Researcher: The target is a bacterial methyltransferase: MWRYEPNTFLNADCLPVMREIPDKFFQLAIVDPPYGIGNDGQKKKVRSNPKQSRKEHEQKDWDSKGIPGAEYFRELERISVNQIIWGGNYFVKHLKAGHKGWIIWDKGQRGLSMSDCEIAYTSFDCPTRIVTMNRVELLKEGTIHPTQKPAKLYEWILTNGYAKRGDRIIDTHAGSGSCPVACQRLRFEWYAIEIDKEYYTDADRRIQAEKAQLSVFDLI

The starting nanobody, numbered sequentially along its chain, is: QVQLQESGGGLVQAGGSLRLSCAASGGTDSIYTMGWFRQAPGKEREFVAASKVGTDSTYYADSVRGRFTISRDNAKNTVYLEMNSLKPEDTAVYYCAAEAIYVSSDYTVRVEDFWGQGTQVTVSS

The two are predicted to dock like this:
Amino acid sequence: MWRYEPNTFLNADCLPVMREIPDKFFQLAIVDPPYGIGNDGQKKKVRSNPKQSRKEHEQKDWDSKGIPGAEYFRELERISVNQIIWGGNYFVKHLKAGHKGWIIWDKGQRGLSMSDCEIAYTSFDCPTRIVTMNRVELLKEGTIHPTQKPAKLYEWILTNGYAKRGDRIIDTHAGSGSCPVACQRLRFEWYAIEIDKEYYTDADRRIQAEKAQLSVFDLI
Amino acid sequence: QVQLQESGGGLVQAGGSLRLSCAASGGTDSIYTMGWFRQAPGKEREFVAASKVGTDSTYYADSVRGRFTISRDNAKNTVYLEMNSLKPEDTAVYYCAAEAIYVSSDYTVRVEDFWGQGTQVTVSS
Repeated sequence: MWRYEPNTFLNADCLPVMREIPDKFFQLAIVDPPYGIGNDGQKKKVRSNPKQSRKEHEQKDWDSKGIPGAEYFRELERISVNQIIWGGNYFVKHLKAGHKGWIIWDKGQRGLSMSDCEIAYTSFDCPTRIVTMNRVELLKEGTIHPTQKPAKLYEWILTNGYAKRGDRIIDTHAGSGSCPVACQRLRFEWYAIEIDKEYYTDADRRIQAEKAQLSVFDLI
Repeated sequence: QVQLQESGGGLVQAGGSLRLSCAASGGTDSIYTMGWFRQAPGKEREFVAASKVGTDSTYYADSVRGRFTISRDNAKNTVYLEMNSLKPEDTAVYYCAAEAIYVSSDYTVRVEDFWGQGTQVTVSS
């Protein structure tokens, strides 16, 4: 039996959880599933400290394990009214063809070996929109890991026509927790799932810090 | 600036009922949650009930669940607390509270709380 608790963060495989969710229970799904391009596997030389010239970033194996298949996208569409799917350009075989509103996150960097932007599919019938948020400046403000999307990006989404007060938001691939953090700040009811225990633990710490901010209703 | 005005308090015998009202004015578009707290003499202020704007979500302290009902009239920016089966232990000053959310142009989020002046509820045995 499905039993909804708002503002819940689960360390679990998302698909078994999604199967229990009623049709269209969430107004909006905002998800960032792995899409097989993988982690940032390219080495970068760090020149800020000569004694660390041999130091390399530990390469994380973000391989094809956990890449969602057709059932995931069917369940995502079943359980939510609207969807925003980061990396949607890599999942097009599972998504509806035709004109769709996309979100382009312009990272503010050009000429690097990494993509200049990240792209989200949306189910909304609206024009494609660009949001520019410089990754370096955002790291200075409220540090996230270099491969993570900033909470302010999700705050932009939630306040720029993709959500309404009272909407229930689901994130089946919470990662660093930026989506639930943004939802918590803006007082949306949210539900988030992360399968990786280390990411879950770190994101949960961020979320609990947001819940600890003083408000008359946060201390209940 | 959000302002809250309570009304409806009074004296009632045990087992009786009262309805409290709290009307919000001033910047009400920013209010995401409204609710009630109470403070009995010599005790800390405690949560009673809350209602989120735009949802059916309601929240109750265990001590009042099943006896009190919170409701909202969005057109009037007003919340109500229907208090039934009142007990002497419910005697307190009841405070309306609101949580407002402000978002700046750089998407920085600020939370601010507002309180009413309180209304006395006295339940005689």

Modeller: All structures and binding changes here come from computed predictions for each variant, not from measurements.

Researcher: What does changing the binder's isoleucine 101 to aspartate do in CDR3?

Modeller: The design ranks far lower. Ile101 rests against the target's Leu186 and Arg187, whereas the variant has no reliable pose. A charged group is probably costly on this largely nonpolar surface, even beside an arginine.

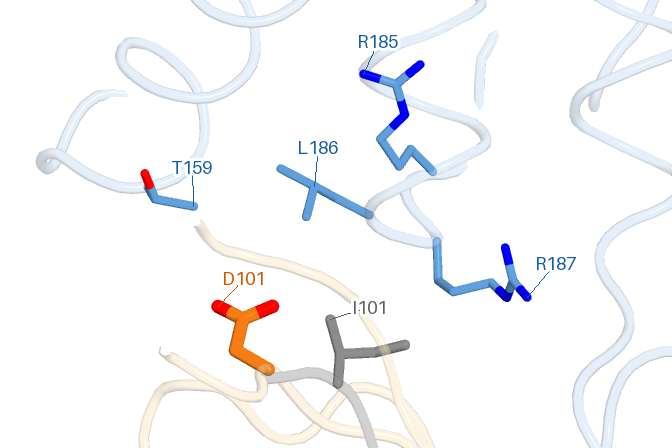
Isoleucine 101 to aspartate, with the old side chain gray, the new one orange and target Thr159, Arg185, Leu186 and Arg187 blue. Here and below, any dashes link polar atoms that lie close in one sampled model; the description keeps to bonds found in a majority of the models.

Researcher: What about aspartate 29 to leucine and glycine 35 to serine in CDR1, with aspartate 106 to glutamate in CDR3?

Modeller: Together they are predicted to be severely damaging. Originally, Asp29 makes a backbone hydrogen bond to target Arg165, Gly35 grazes target Phe217, and Asp106 forms a salt bridge with target Lys152. Serine might crowd Phe217, but the variant's placement is uncertain and no single change can be blamed.

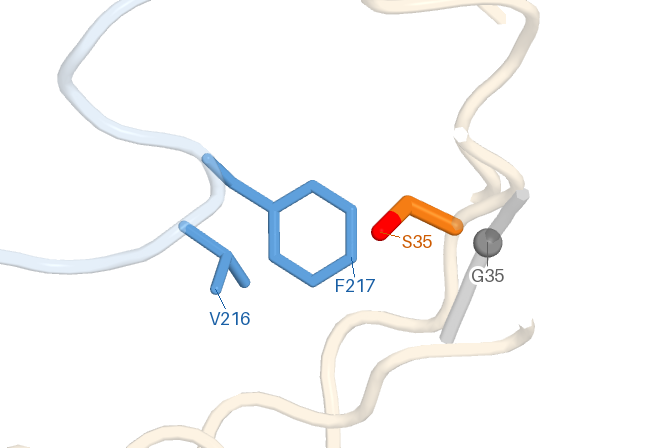
Glycine 35 to serine near target Val216 and Phe217, overlaid on the earlier pose.

Researcher: And serine 30 to leucine in CDR1?

Modeller: That is predicted to be neutral, and it isn't kept. Ser30 only brushes target Arg165, and leucine finds no lasting partner. Backbone hydrogen bonds from binder Asp29 and Ile31 to Arg165 disappear at no apparent cost.

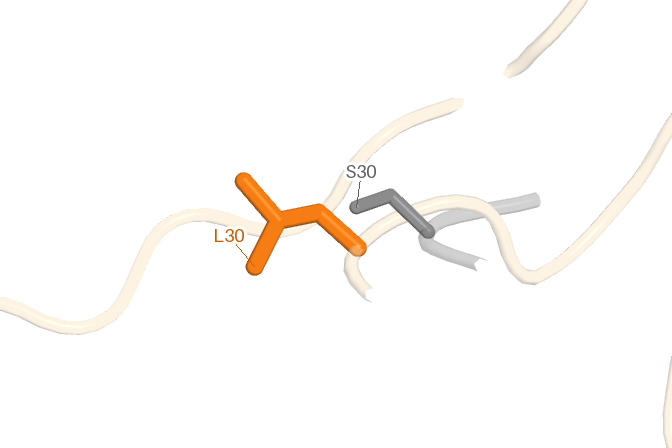
Serine 30 to leucine, with no target residue close enough to draw.

Researcher: How does threonine 33 to arginine fare, in the same loop?

Modeller: It ranks higher and becomes the parent sequence, the base for further changes. Arginine keeps threonine's contact with target Phe217 and adds a salt bridge to target Asp218. That pairing may outweigh the nearby positive charge of target Arg187 and the loss of contacts with target Arg165 and Gly166.

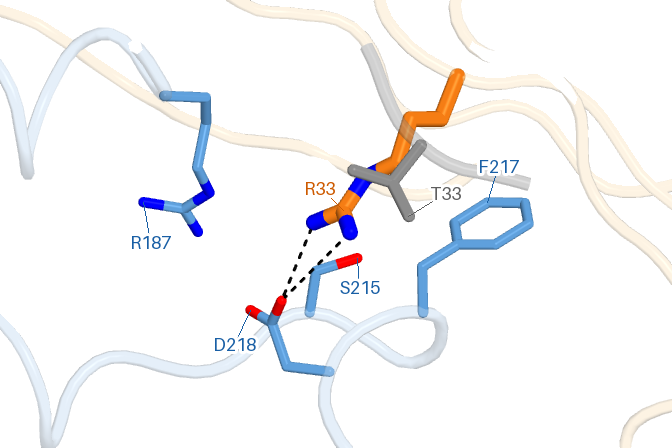
Threonine 33 to arginine among target Arg187, Ser215, Phe217 and Asp218.

Researcher: What happens with valine 109 to threonine in CDR3?

Modeller: The modelled interaction gets much weaker. Val109 nestles against target Glu155, Arg185 and Leu186, while the variant cannot be placed confidently. Threonine has nearly the same shape, which suggests that its hydroxyl is unwelcome here.

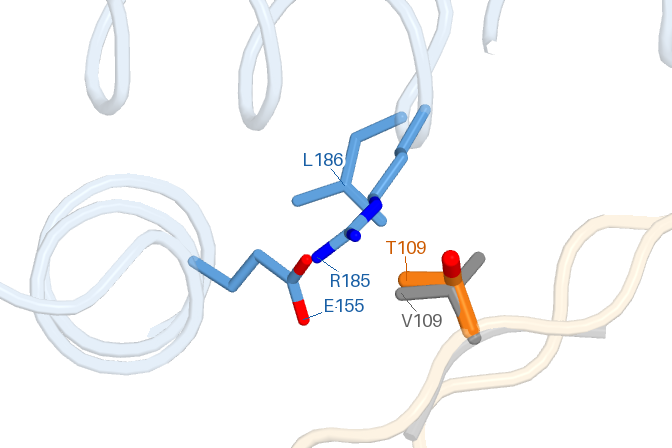
Valine 109 to threonine beside target Glu155, Arg185 and Leu186.

Researcher: Suppose CDR3 takes alanine 97 to serine, aspartate 106 to glycine and aspartate 113 to lysine?

Modeller: That design is a far poorer predicted binder. In the parent sequence, Ala97 touches target Phe217, Asp106 pairs with target Lys152, and Asp113 hydrogen-bonds to target Ser215 and the Val216 backbone. Any of these could be disrupted, but no dependable pose emerges to show which.

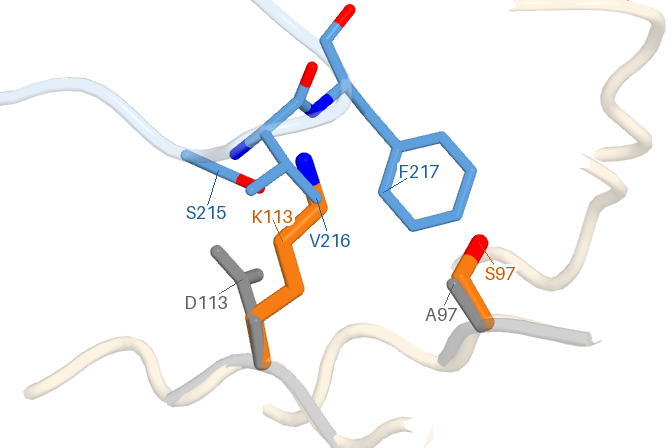
Aspartate 113 to lysine and alanine 97 to serine near target Ser215, Val216 and Phe217, overlaid on the earlier pose.

Researcher: And aspartate 56 to serine in CDR2?

Modeller: It is predicted to be tolerated, with no gain, so the parent sequence stands. Neither residue makes steady contact with the target.

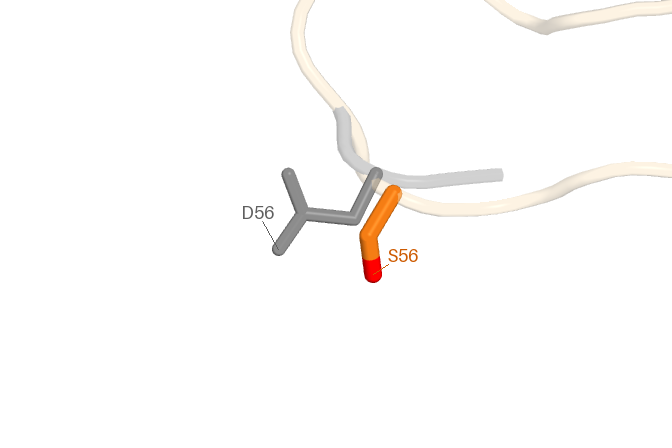
Aspartate 56 to serine, with no target residue within drawing range.

Researcher: What of aspartate 106 to proline, valine 109 to proline and valine 111 to arginine, all in CDR3?

Modeller: The combination ranks lower. Pro109 retains valine's contacts, but Pro106 loses the bonds to target Lys152. Val111 lay against target Arg187, and Arg111 puts a like charge there, although it reaches target Leu214 and Ser215. Repulsion and the lost bonds may both contribute.

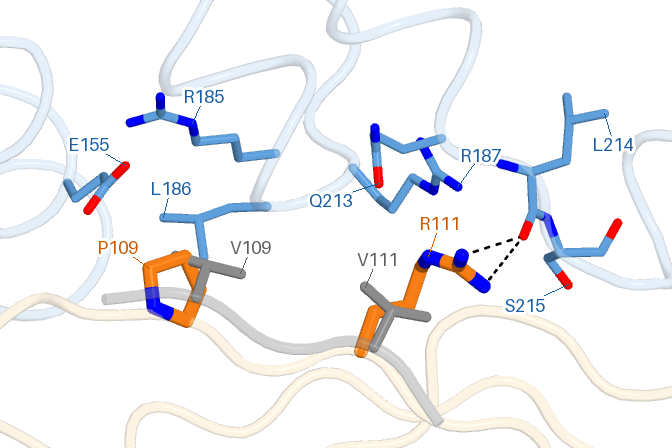
Valine 109 to proline and valine 111 to arginine, with target residues including Glu155, Leu186, Arg187 and Leu214.

Researcher: How about tyrosine 32 to phenylalanine in CDR1, with valine 103 to tryptophan and valine 111 to glycine in CDR3?

Modeller: They are predicted to be strongly deleterious together. Phe32 still meets target Arg187 but loses tyrosine's hydrogen bond to its backbone and the contact with target Arg165. Gly111 lets go of Arg187, and binder Asp106 loses its salt bridge. Trp103 sits more fully against target Thr159 and Leu186, apparently without compensating.

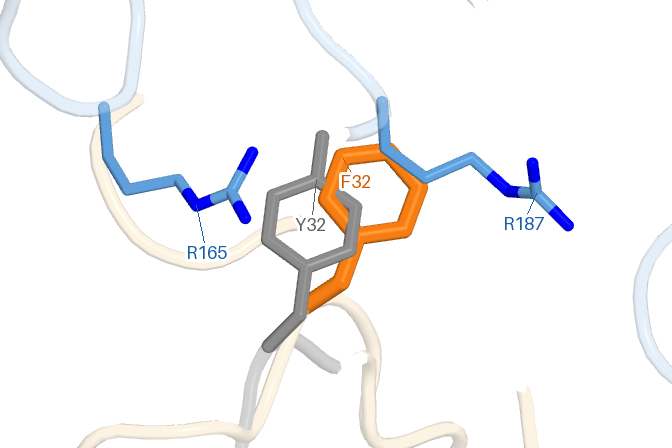
Tyrosine 32 to phenylalanine beside target Arg165 and Arg187.

Researcher: What comes of glycine 54 to glutamine in CDR2 plus isoleucine 101 to valine?

Modeller: The modelled interaction gets stronger, and both enter the parent sequence. Gln54 leans on target Arg165, which glycine hardly reached, and the backbone bonds from binder Asp29 and Ile31 to it return. Val101 stays nonpolar but only skims target Arg185 and Arg187. Neither change can be credited alone.

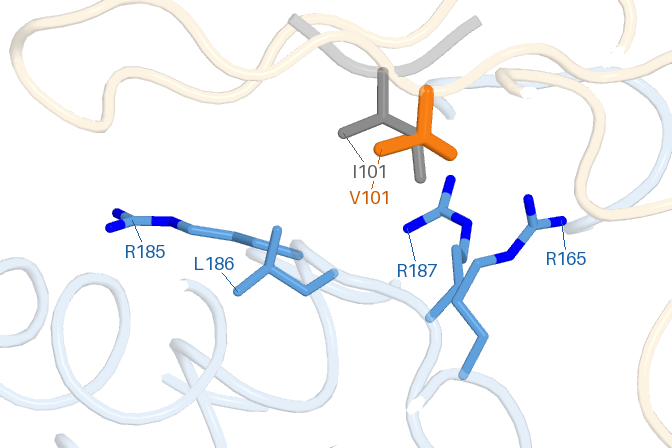
Isoleucine 101 to valine with target Arg165, Arg185, Leu186 and Arg187.

Researcher: And aspartate 29 to serine with valine 111 to isoleucine?

Modeller: This is a poorer predicted binder. Ser29 preserves the backbone bond to target Arg165, and Ile111 still touches target Arg187, though no longer Leu214. Such small differences don't clearly explain the drop.

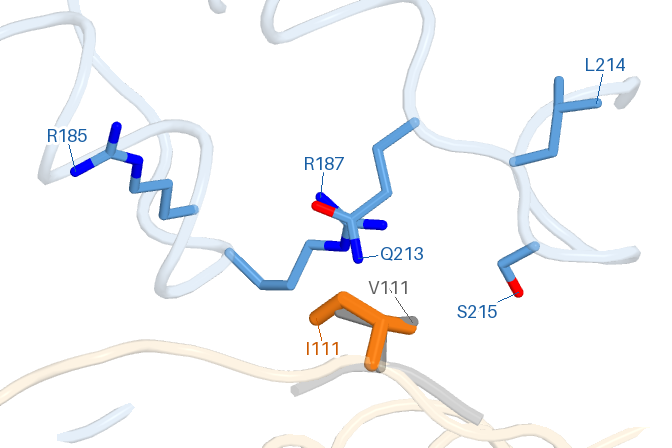
Valine 111 to isoleucine, with target residues including Arg187, Leu214 and Ser215.

Researcher: What does tyrosine 32 to asparagine do?

Modeller: It ranks about the same and isn't adopted. Asparagine makes only glancing contact with target Arg165 and Arg187, where the ring had rested, while binder Val101 settles against Arg187. The ring seems dispensable.

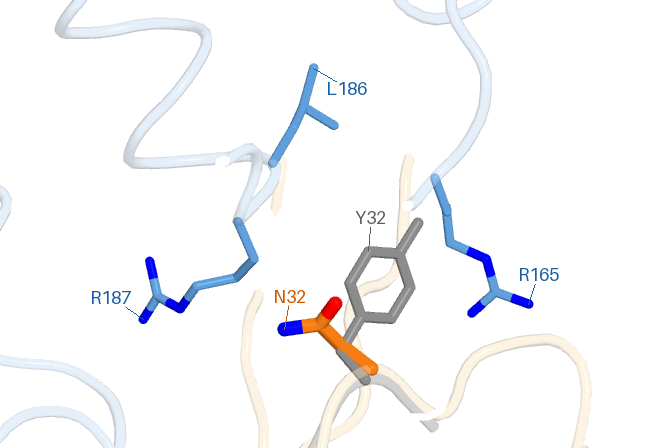
Tyrosine 32 to asparagine near target Arg165, Leu186 and Arg187.

Researcher: And threonine 55 to aspartate in CDR2?

Modeller: That is predicted to be damaging. Threonine's faint contact with target Gly166 goes, which explains little. Repulsion from nearby target Glu189 is one possibility.

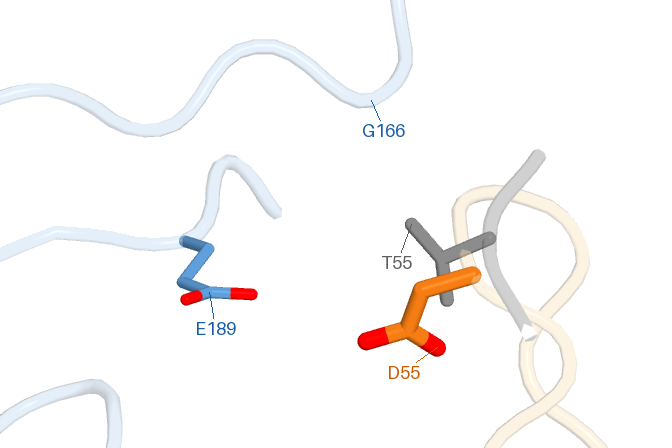
Threonine 55 to aspartate near target Gly166 and Glu189.

Researcher: What if tyrosine 32 to asparagine comes with arginine 33 to isoleucine and glutamine 54 to glycine?

Modeller: The set is predicted to be advantageous and is carried forward. Asn32 hydrogen-bonds to target Arg165, which Gly54 now scarcely touches. Ile33 gives up the salt bridge to target Asp218 but stays on Phe217, and removes a positive charge beside target Arg187. A nonpolar neighbour may suit Phe217, although these effects can't be separated.

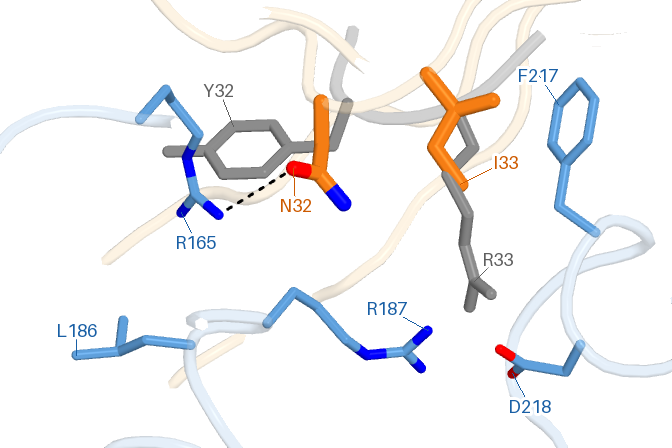
Tyrosine 32 to asparagine and arginine 33 to isoleucine, with target Arg165, Leu186, Arg187, Phe217 and Asp218.

Researcher: How does glutamate 99 to phenylalanine fare in CDR3?

Modeller: It ranks far lower. Glu99 forms a salt bridge with target Arg187 and a hydrogen bond with target Ser215. Phenylalanine can supply neither, which may be why no convincing pose is found.

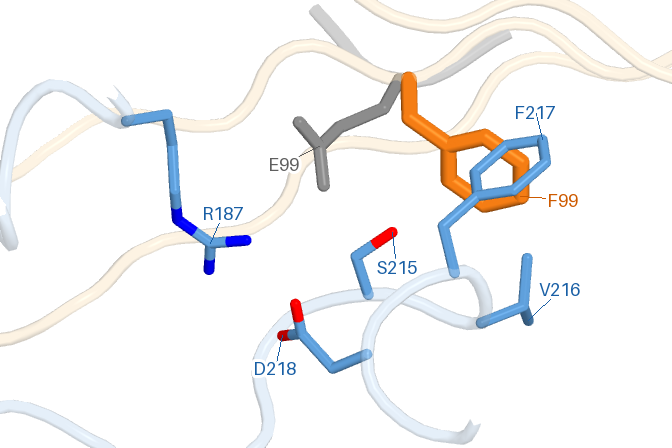
Glutamate 99 to phenylalanine, overlaid on the earlier pose, with target residues including Arg187, Ser215 and Phe217.

Researcher: Which design is best overall?

Modeller: The one with Asn32, Ile33 and Val101, which ranks far higher than the start and has a confidently predicted interface: QVQLQESGGGLVQAGGSLRLSCAASGGTDSINIMGWFRQAPGKEREFVAASKVGTDSTYYADSVRGRFTISRDNAKNTVYLEMNSLKPEDTAVYYCAAEAVYVSSDYTVRVEDFWGQGTQVTVSS

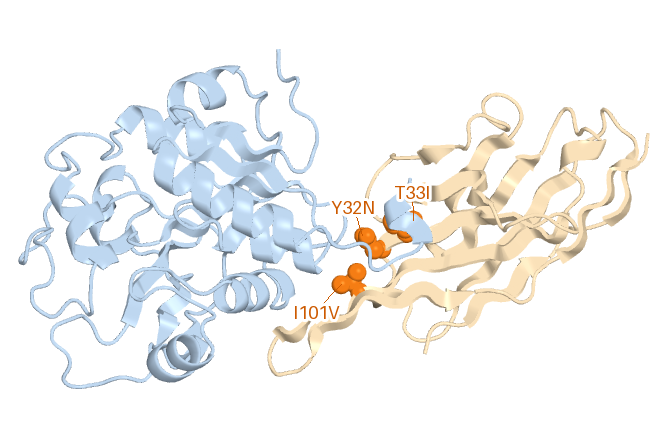
The final complex, with the target pale blue, the binder pale orange and side chains that differ from the start as orange spheres.

Researcher: So what does this target want from a binder?

Modeller: The predictions favor nonpolar cover for two patches. Binder Ile33, Phe37, Ala50, Ala97 and Trp115 surround target Val216 and Phe217, while compact valines at binder positions 101, 109 and 111 lie along target Arg185 to Arg187. The binder's aromatic Tyr107 adds contacts with target Met133 and Trp156.

They also favor polar partners around those patches: binder Glu99 for target Arg187, Asp113 for target Ser215 and Asn32 for target Arg165. Binder Asp106 meets target Lys152, though in the best design through a backbone bond rather than a salt bridge.

On the binder, the predictions argue against aspartate at 55 or 101, threonine at 109 and phenylalanine at 99. Replacing residues 106, 111 or 113 also looks risky, although that evidence comes only from combined changes.